The target is a carboxymuconolactone decarboxylase family protein from Paraburkholderia bannensis.

Target sequence: MQISRMDAGSALISSLYGSSYQDALERLGEIAPHFRDLIVEVIAGTVYTRAQLDQRSRELVAIASLATLGHALPQLKVHVAGALALGWTRSEIVEVLTQVAMHAGFPAARNAIMAAAEVFEAQQILDHKVPQ

Starting minibinder, the first template: SRKELVKEVIEEVEEVVEEIEESGLDDDDIPEIVLKYGSKTESAADRTFDNPIVMVAKANFIKASNKAKTKAEFIKATKKLIASLKLLL

Structure prediction before any mutation:
Amino acid sequence: MQISRMDAGSALISSLYGSSYQDALERLGEIAPHFRDLIVEVIAGTVYTRAQLDQRSRELVAIASLATLGHALPQLKVHVAGALALGWTRSEIVEVLTQVAMHAGFPAARNAIMAAAEVFEAQQILDHKVPQ
Amino acid sequence: SRKELVKEVIEEVEEVVEEIEESGLDDDDIPEIVLKYGSKTESAADRTFDNPIVMVAKANFIKASNKAKTKAEFIKATKKLIASLKLLL
Repeated sequence: MQISRMDAGSALISSLYGSSYQDALERLGEIAPHFRDLIVEVIAGTVYTRAQLDQRSRELVAIASLATLGHALPQLKVHVAGALALGWTRSEIVEVLTQVAMHAGFPAARNAIMAAAEVFEAQQILDHKVPQ
Repeated sequence: SRKELVKEVIEEVEEVVEEIEESGLDDDDIPEIVLKYGSKTESAADRTFDNPIVMVAKANFIKASNKAKTKAEFIKATKKLIASLKLLL
């Protein structure tokens, strides 16, 4: 049975960002259903399902994009935490943010690296104080 | 206060663990457990601030809970989130 792009997008969003993010998208859909549908069906169900780039790598694209915006540091930190959970190392994430300077400038990259450092410190605290 | 909010969130997530244990659901019910109780746990964690410890702990919970194949593995992921939140007290 072929599942719809909406169904594929919804499943992927829950898998990557959790069921609570899916609930937030339903709330967004009450206000702006066309925009919720764009996120779920087109972004998640059509773009993110393509095999040419795996989900782990797509998180780095999100990090670079948010760092370039410069005003989305809270969202950047959420995605840095996600990237760490997907197994990206701190040095790999810093390398991505360093490359952002080439197209978005050093202030944006520096601010992004400093924001990511807050997440790295949190990961280190958790690794030390909350054993596996 | 922040600590009172964190305590409320911890209590809410501890109640989720109790609900799962009392539910009668077993390892064959993992998709239902992840959907229902994962959402409750994640929503509770979202009530805390933009704290990097919570961001990391939630990301770890999402990964671990989505990979859980048994009720015990899901409960372990949930209890690890609780332990992480207690660091904020």

All structures and effects on binding here are computed predictions, not measurements.

## Step 1: L35Q and N66H

Binder L35 grazes target S19, and binder N66 hydrogen-bonds to the target's S15 backbone. Assume L35Q and N66H are introduced. Is binding predicted to drop?

Result: No, it is predicted to rise, and both mutations enter the template. Q35 hydrogen-bonds to target D23 and the S19 backbone. H66 rests against target S14 and S15, bonding to the backbone and side chain of S14. Both probably suit this polar stretch, though their contributions cannot be separated.

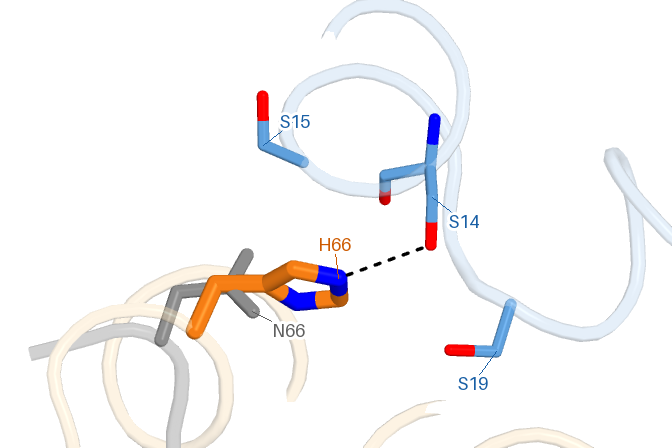
N66H near target S14, S15 and S19, with the old side chain gray, the new one orange and target residues blue. Dashes in these pictures mark polar contacts in a single prediction; the discussion ignores those that don't recur across predictions.

## Step 2: Q35E and P52A

Binder Q35 bonds to target S19 and D23, while binder P52 lies against target E118. If Q35E and P52A are made, would predicted binding suffer?

Result: Yes, it would. E35 only brushes target S19, and A52 skims target E118, V119 and A122. Glutamate lacks the amide's donor group and may be repelled by target D23.

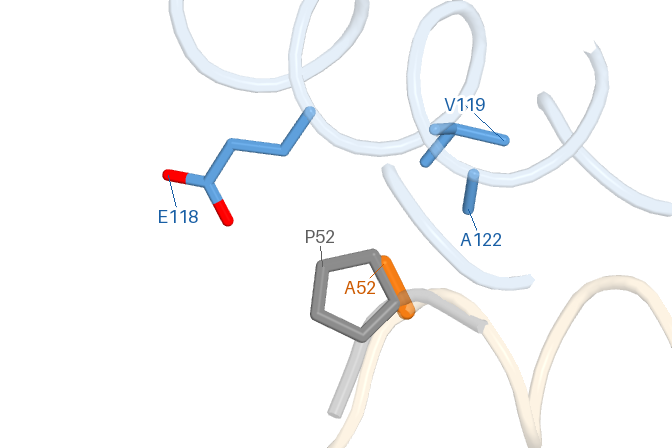
P52A beside target E118, V119 and A122.

## Step 3: E42F and A83G

Binder E42 hydrogen-bonds to target S19 and S20, and binder A83 just reaches target V130. Is it true, as a colleague thinks, that E42F with A83G weakens predicted binding?

Result: Yes, greatly. F42 leans on target S20 without hydrogen bonds, G83 makes little contact, and binder Q35 loses its bonds to the target. A phenyl ring presumably cannot replace a carboxylate that engages backbone amides.

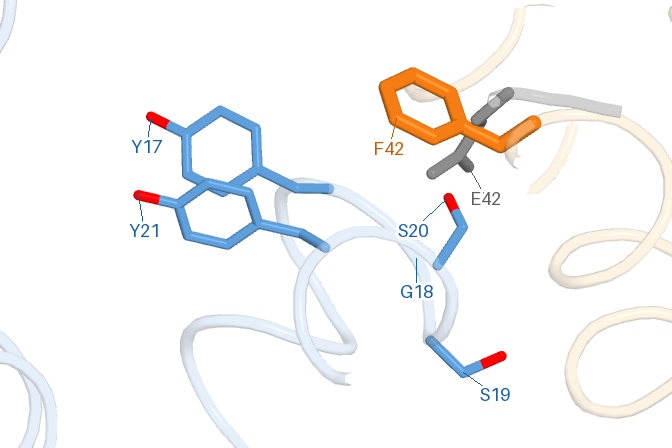
E42F with target Y17 through Y21.

## Step 4: K58Y and A59L

Binder K58 brushes target S20, and binder A59 sits against target A81. Is the target predicted to be bound less tightly after K58Y and A59L?

Result: Yes, less tightly. Y58 bonds to the target's Y17 backbone and L59 meets target Y17, V78 and A81, but binder V34 and Q35 lose their hydrogen bonds to the target. The added bulk may displace binder helix 2, which carries them.

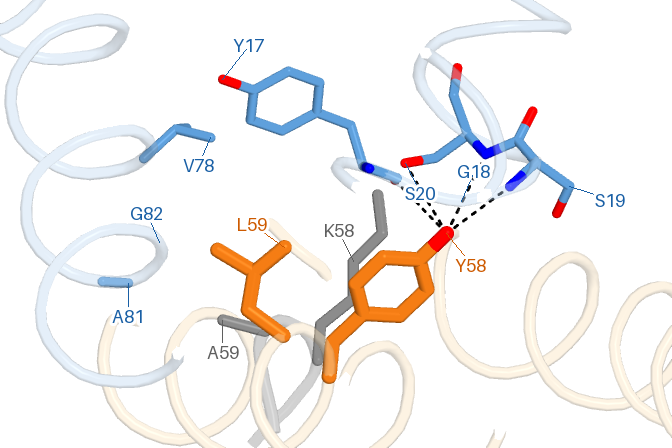
K58Y and A59L near target Y17, S20, V78 and A81.

## Step 5: P52L and I62R

Binder P52 and I62 contact target E118 and G18, respectively. Does P52L with I62R sacrifice predicted binding strength?

Result: Yes, it does. L52 keeps the contact with target E118, and R62 bonds to the backbone of target L16 and Y17. The bonds from binder V34 and Q35 disappear again, perhaps because accommodating arginine shifts the interface.

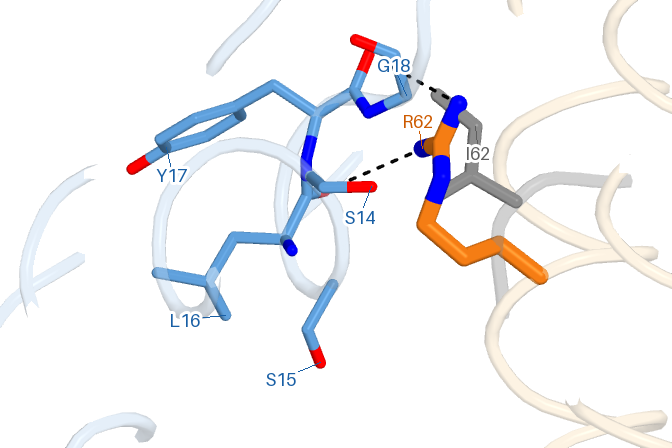
I62R alongside target S14 through G18.

## Step 6: P52L and H66N

Binder P52 touches target E118, and binder H66 bonds to target S14. Assume P52L and H66N are introduced. Is binding predicted to drop?

Result: Yes, a drop is predicted. L52 still meets target E118, while N66 returns to the target's S15 backbone and binder V34 and Q35 lose their bonds. Histidine may fit better, but P52L could also be responsible.

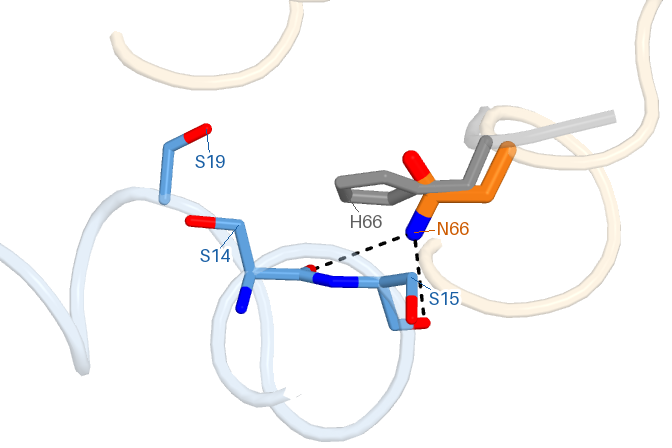
H66N near target S14, S15 and S19.

## Step 7: G38M and E42Q

Binder G38 grazes target S19, and binder E42 bonds to target S19 and S20. If G38M and E42Q are made, would modelled binding suffer?

Result: Yes, it would. M38 reaches target S15, Q42 bonds to the target's Y17 backbone instead, and binder V34 and Q35 give up their bonds. The neutral amide may be a poorer partner for the target's serines, or methionine may crowd the site.

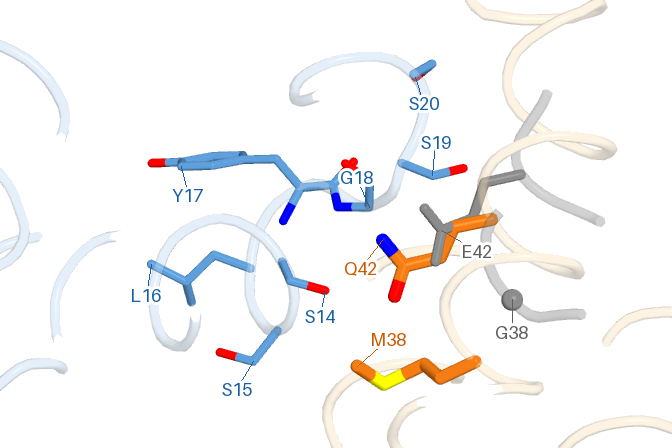
G38M and E42Q with target S14 through S20.

## Step 8: D46L and H66L

Binder D46 skims target S20, and binder H66 bonds to target S14. A colleague expects D46L with H66L to bind more poorly. Does the prediction agree?

Result: Yes. L46 settles against target S20, but L66 scarcely reaches target S15, and the bonds from binder V34 and Q35 vanish. Leucine's side chain cannot hydrogen-bond, a likely handicap among these serines.

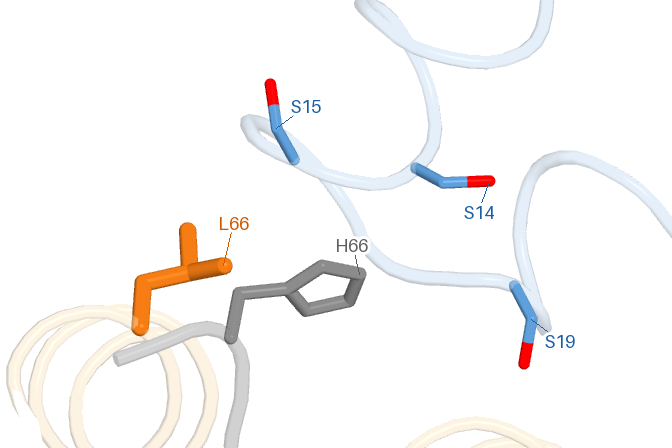
H66L beside target S14, S15 and S19.

## Step 9: S39A and A59E

Binder S39 touches target S19 and bonds to target D23, while binder A59 faces target A81. Is predicted binding less tight after S39A and A59E?

Result: Yes, far less tight, and no reliable bound arrangement emerges. Removing the hydroxyl or forcing a charge into a small nonpolar contact could each be to blame.

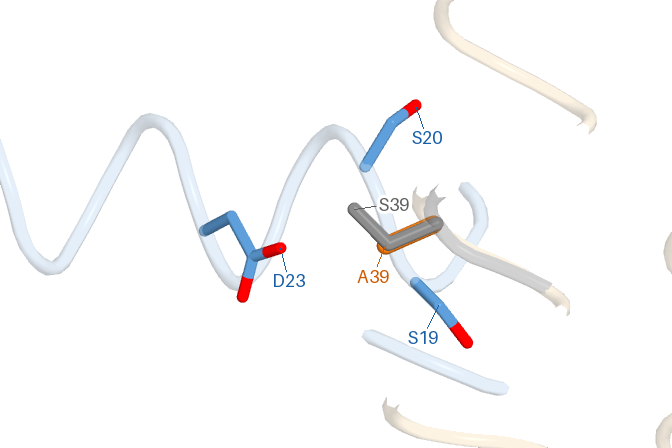
S39A, laid onto the template's pose, near target S19, S20 and D23.

## Step 10: I62N and L87W

Binder I62 covers target G18, and binder L87 rests on target K129 and V130. Does I62N with L87W sacrifice computed binding strength?

Result: Yes, it falls. N62 bonds to the backbone of target S15 and L16, and W87 meets target I125 and K129. Binder Q35 loses its bonds and binder E42 releases the hydroxyl of target S20, which may outweigh those gains.

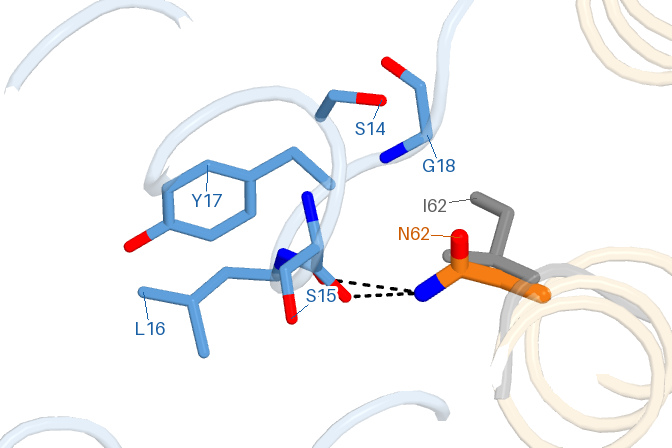
I62N alongside target S14 through G18.

## Step 11: E42D and K80I

Binder E42 bonds to target S19 and S20, while binder K80 touches target V130 and bonds to target Q132. Assume E42D and K80I are introduced. Is binding predicted to drop?

Result: Yes, sharply, and the binder cannot be placed with confidence. Aspartate keeps the charge but may be too short, and isoleucine has no polar tip to offer target Q132.

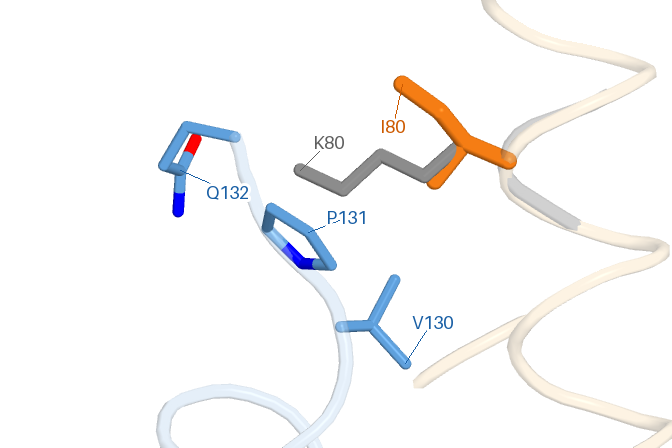
K80I, laid onto the template's pose, near target V130, P131 and Q132.

## Step 12: V34F and M55F

The backbone of binder V34 bonds to target S19, and binder M55 lies against target K77. If V34F and M55F are made, would predicted binding suffer?

Result: Yes, it would. F55 contacts target K77 and V78, but F34 only brushes target S14 and S19, and the bonds from binder positions 34 and 35 are gone. The rings may disturb how helix 2 sits.

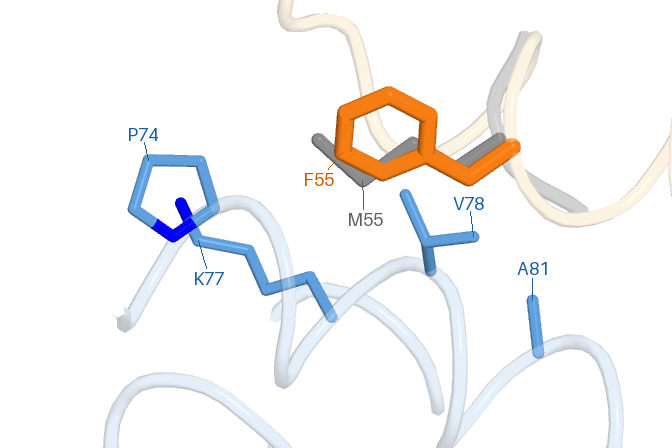
M55F among target P74, K77, V78 and A81.

## Step 13: N60R and K80R

Binder N60 grazes target A85, and binder K80 contacts target V130 and Q132. Is it true, as a colleague thinks, that N60R with K80R weakens predicted binding?

Result: No, binding is predicted to strengthen, and both mutations join the template. R60 forms a salt bridge with target D127, both arginines lie against target Q132, and binder A83 closes on target V130. The charge pair is a plausible cause, though neither mutation is tested alone.

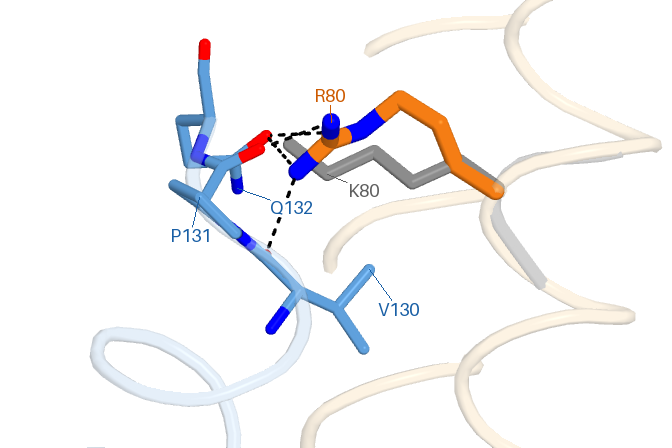
K80R beside target V130, P131 and Q132.

## Step 14: S39N and S84I

Binder S39 bonds to target D23, and binder S84 skims target L126 and V130. Is the target predicted to be bound less tightly after S39N and S84I?

Result: Yes, much less tightly. N39 keeps serine's contacts and I84 nestles against target L126 and V130, but binder Q35 releases target D23 and binder A83 loosens from target V130. Crowding is possible, though the contacts hardly explain so large a fall.

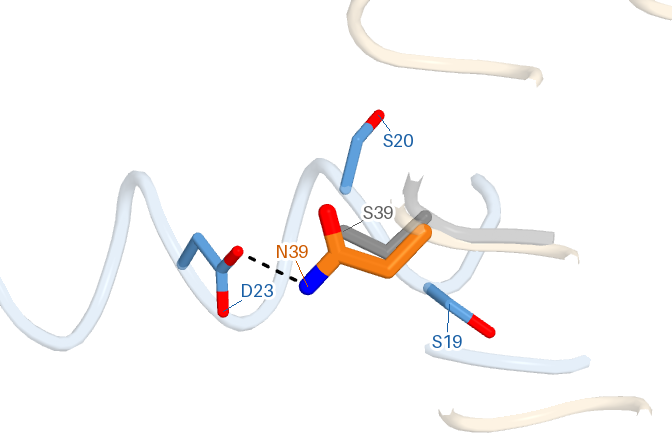
S39N near target S19, S20 and D23.

## Step 15: F49L and K67Q

Binder F49, in a loop, rests on target V78, while binder K67 has no lasting target contact. Does F49L with K67Q sacrifice predicted binding strength?

Result: No, it improves, and the template takes both mutations. L49 only grazes target V78, and Q67 finds no consistent partner on the target. The contacts do not explain the gain.

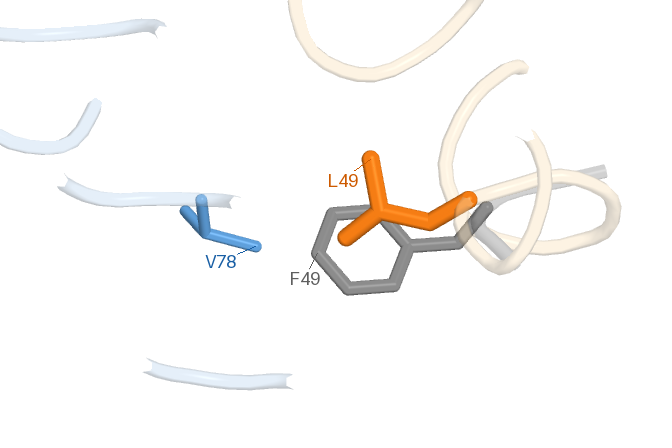
F49L beside target V78.

## Step 16: M55L and K58Q

Binder M55 lies against target K77 and V78, and binder K58 brushes target S20. Assume M55L and K58Q are introduced. Is binding predicted to drop?

Result: Yes, it is. L55 keeps the same partners, Q58 has no stable target contact, and binder R80 loses a hydrogen bond to the target's V130 backbone. Flexible methionine may fit better than branched leucine, but the cause is unclear.

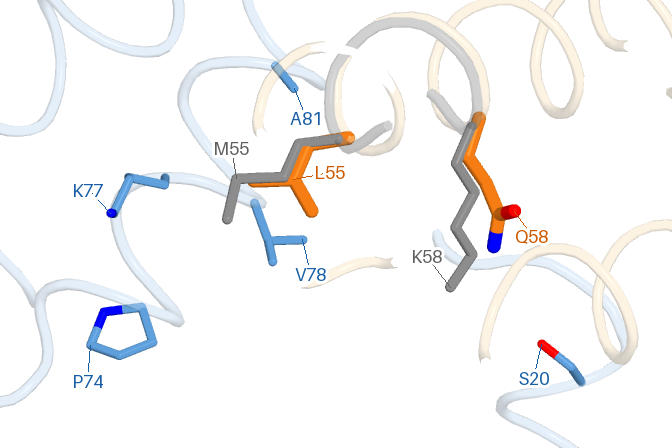
M55L and K58Q near target S20, K77 and V78.

## What the predictions favor

The best design carries L35Q, F49L, N60R, N66H, K67Q and K80R. It is predicted to bind far better than the start, with a confidently modelled interface.

Final sequence: SRKELVKEVIEEVEEVVEEIEESGLDDDDIPEIVQKYGSKTESAADRTLDNPIVMVAKARFIKASHQAKTKAEFIKATKRLIASLKLLL

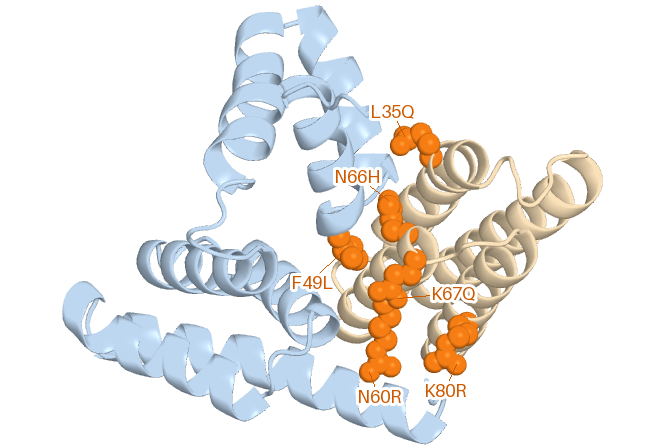
The final complex, with the target pale blue, the binder pale orange and side chains that differ from the start as orange spheres.

On binder helix 2, the predictions favor hydrogen bonds to target S19, S20 and D23, supplied by the V34 backbone, an amide at 35, a small hydroxyl at 39 and glutamate at 42.

On binder helix 3, they favor histidine at 66 for target S14 and arginine at 60 for target D127. Nonpolar binder residues hold the rest: P52, I53 and V56 along the target's E118 to L126 stretch, M55 and the small A59 against target K77, V78 and A81, and I62 over target G18. On helix 4, binder R80 bonds to the backbone of the target's tail, while binder A83 and L87 cover target V130.

Because mutations come in pairs, these preferences are inferences. The predictions argue against replacing binder S39 or E42, putting an acid at 35 or 59, and gaining contacts elsewhere at the cost of the hydrogen bonds from helix 2.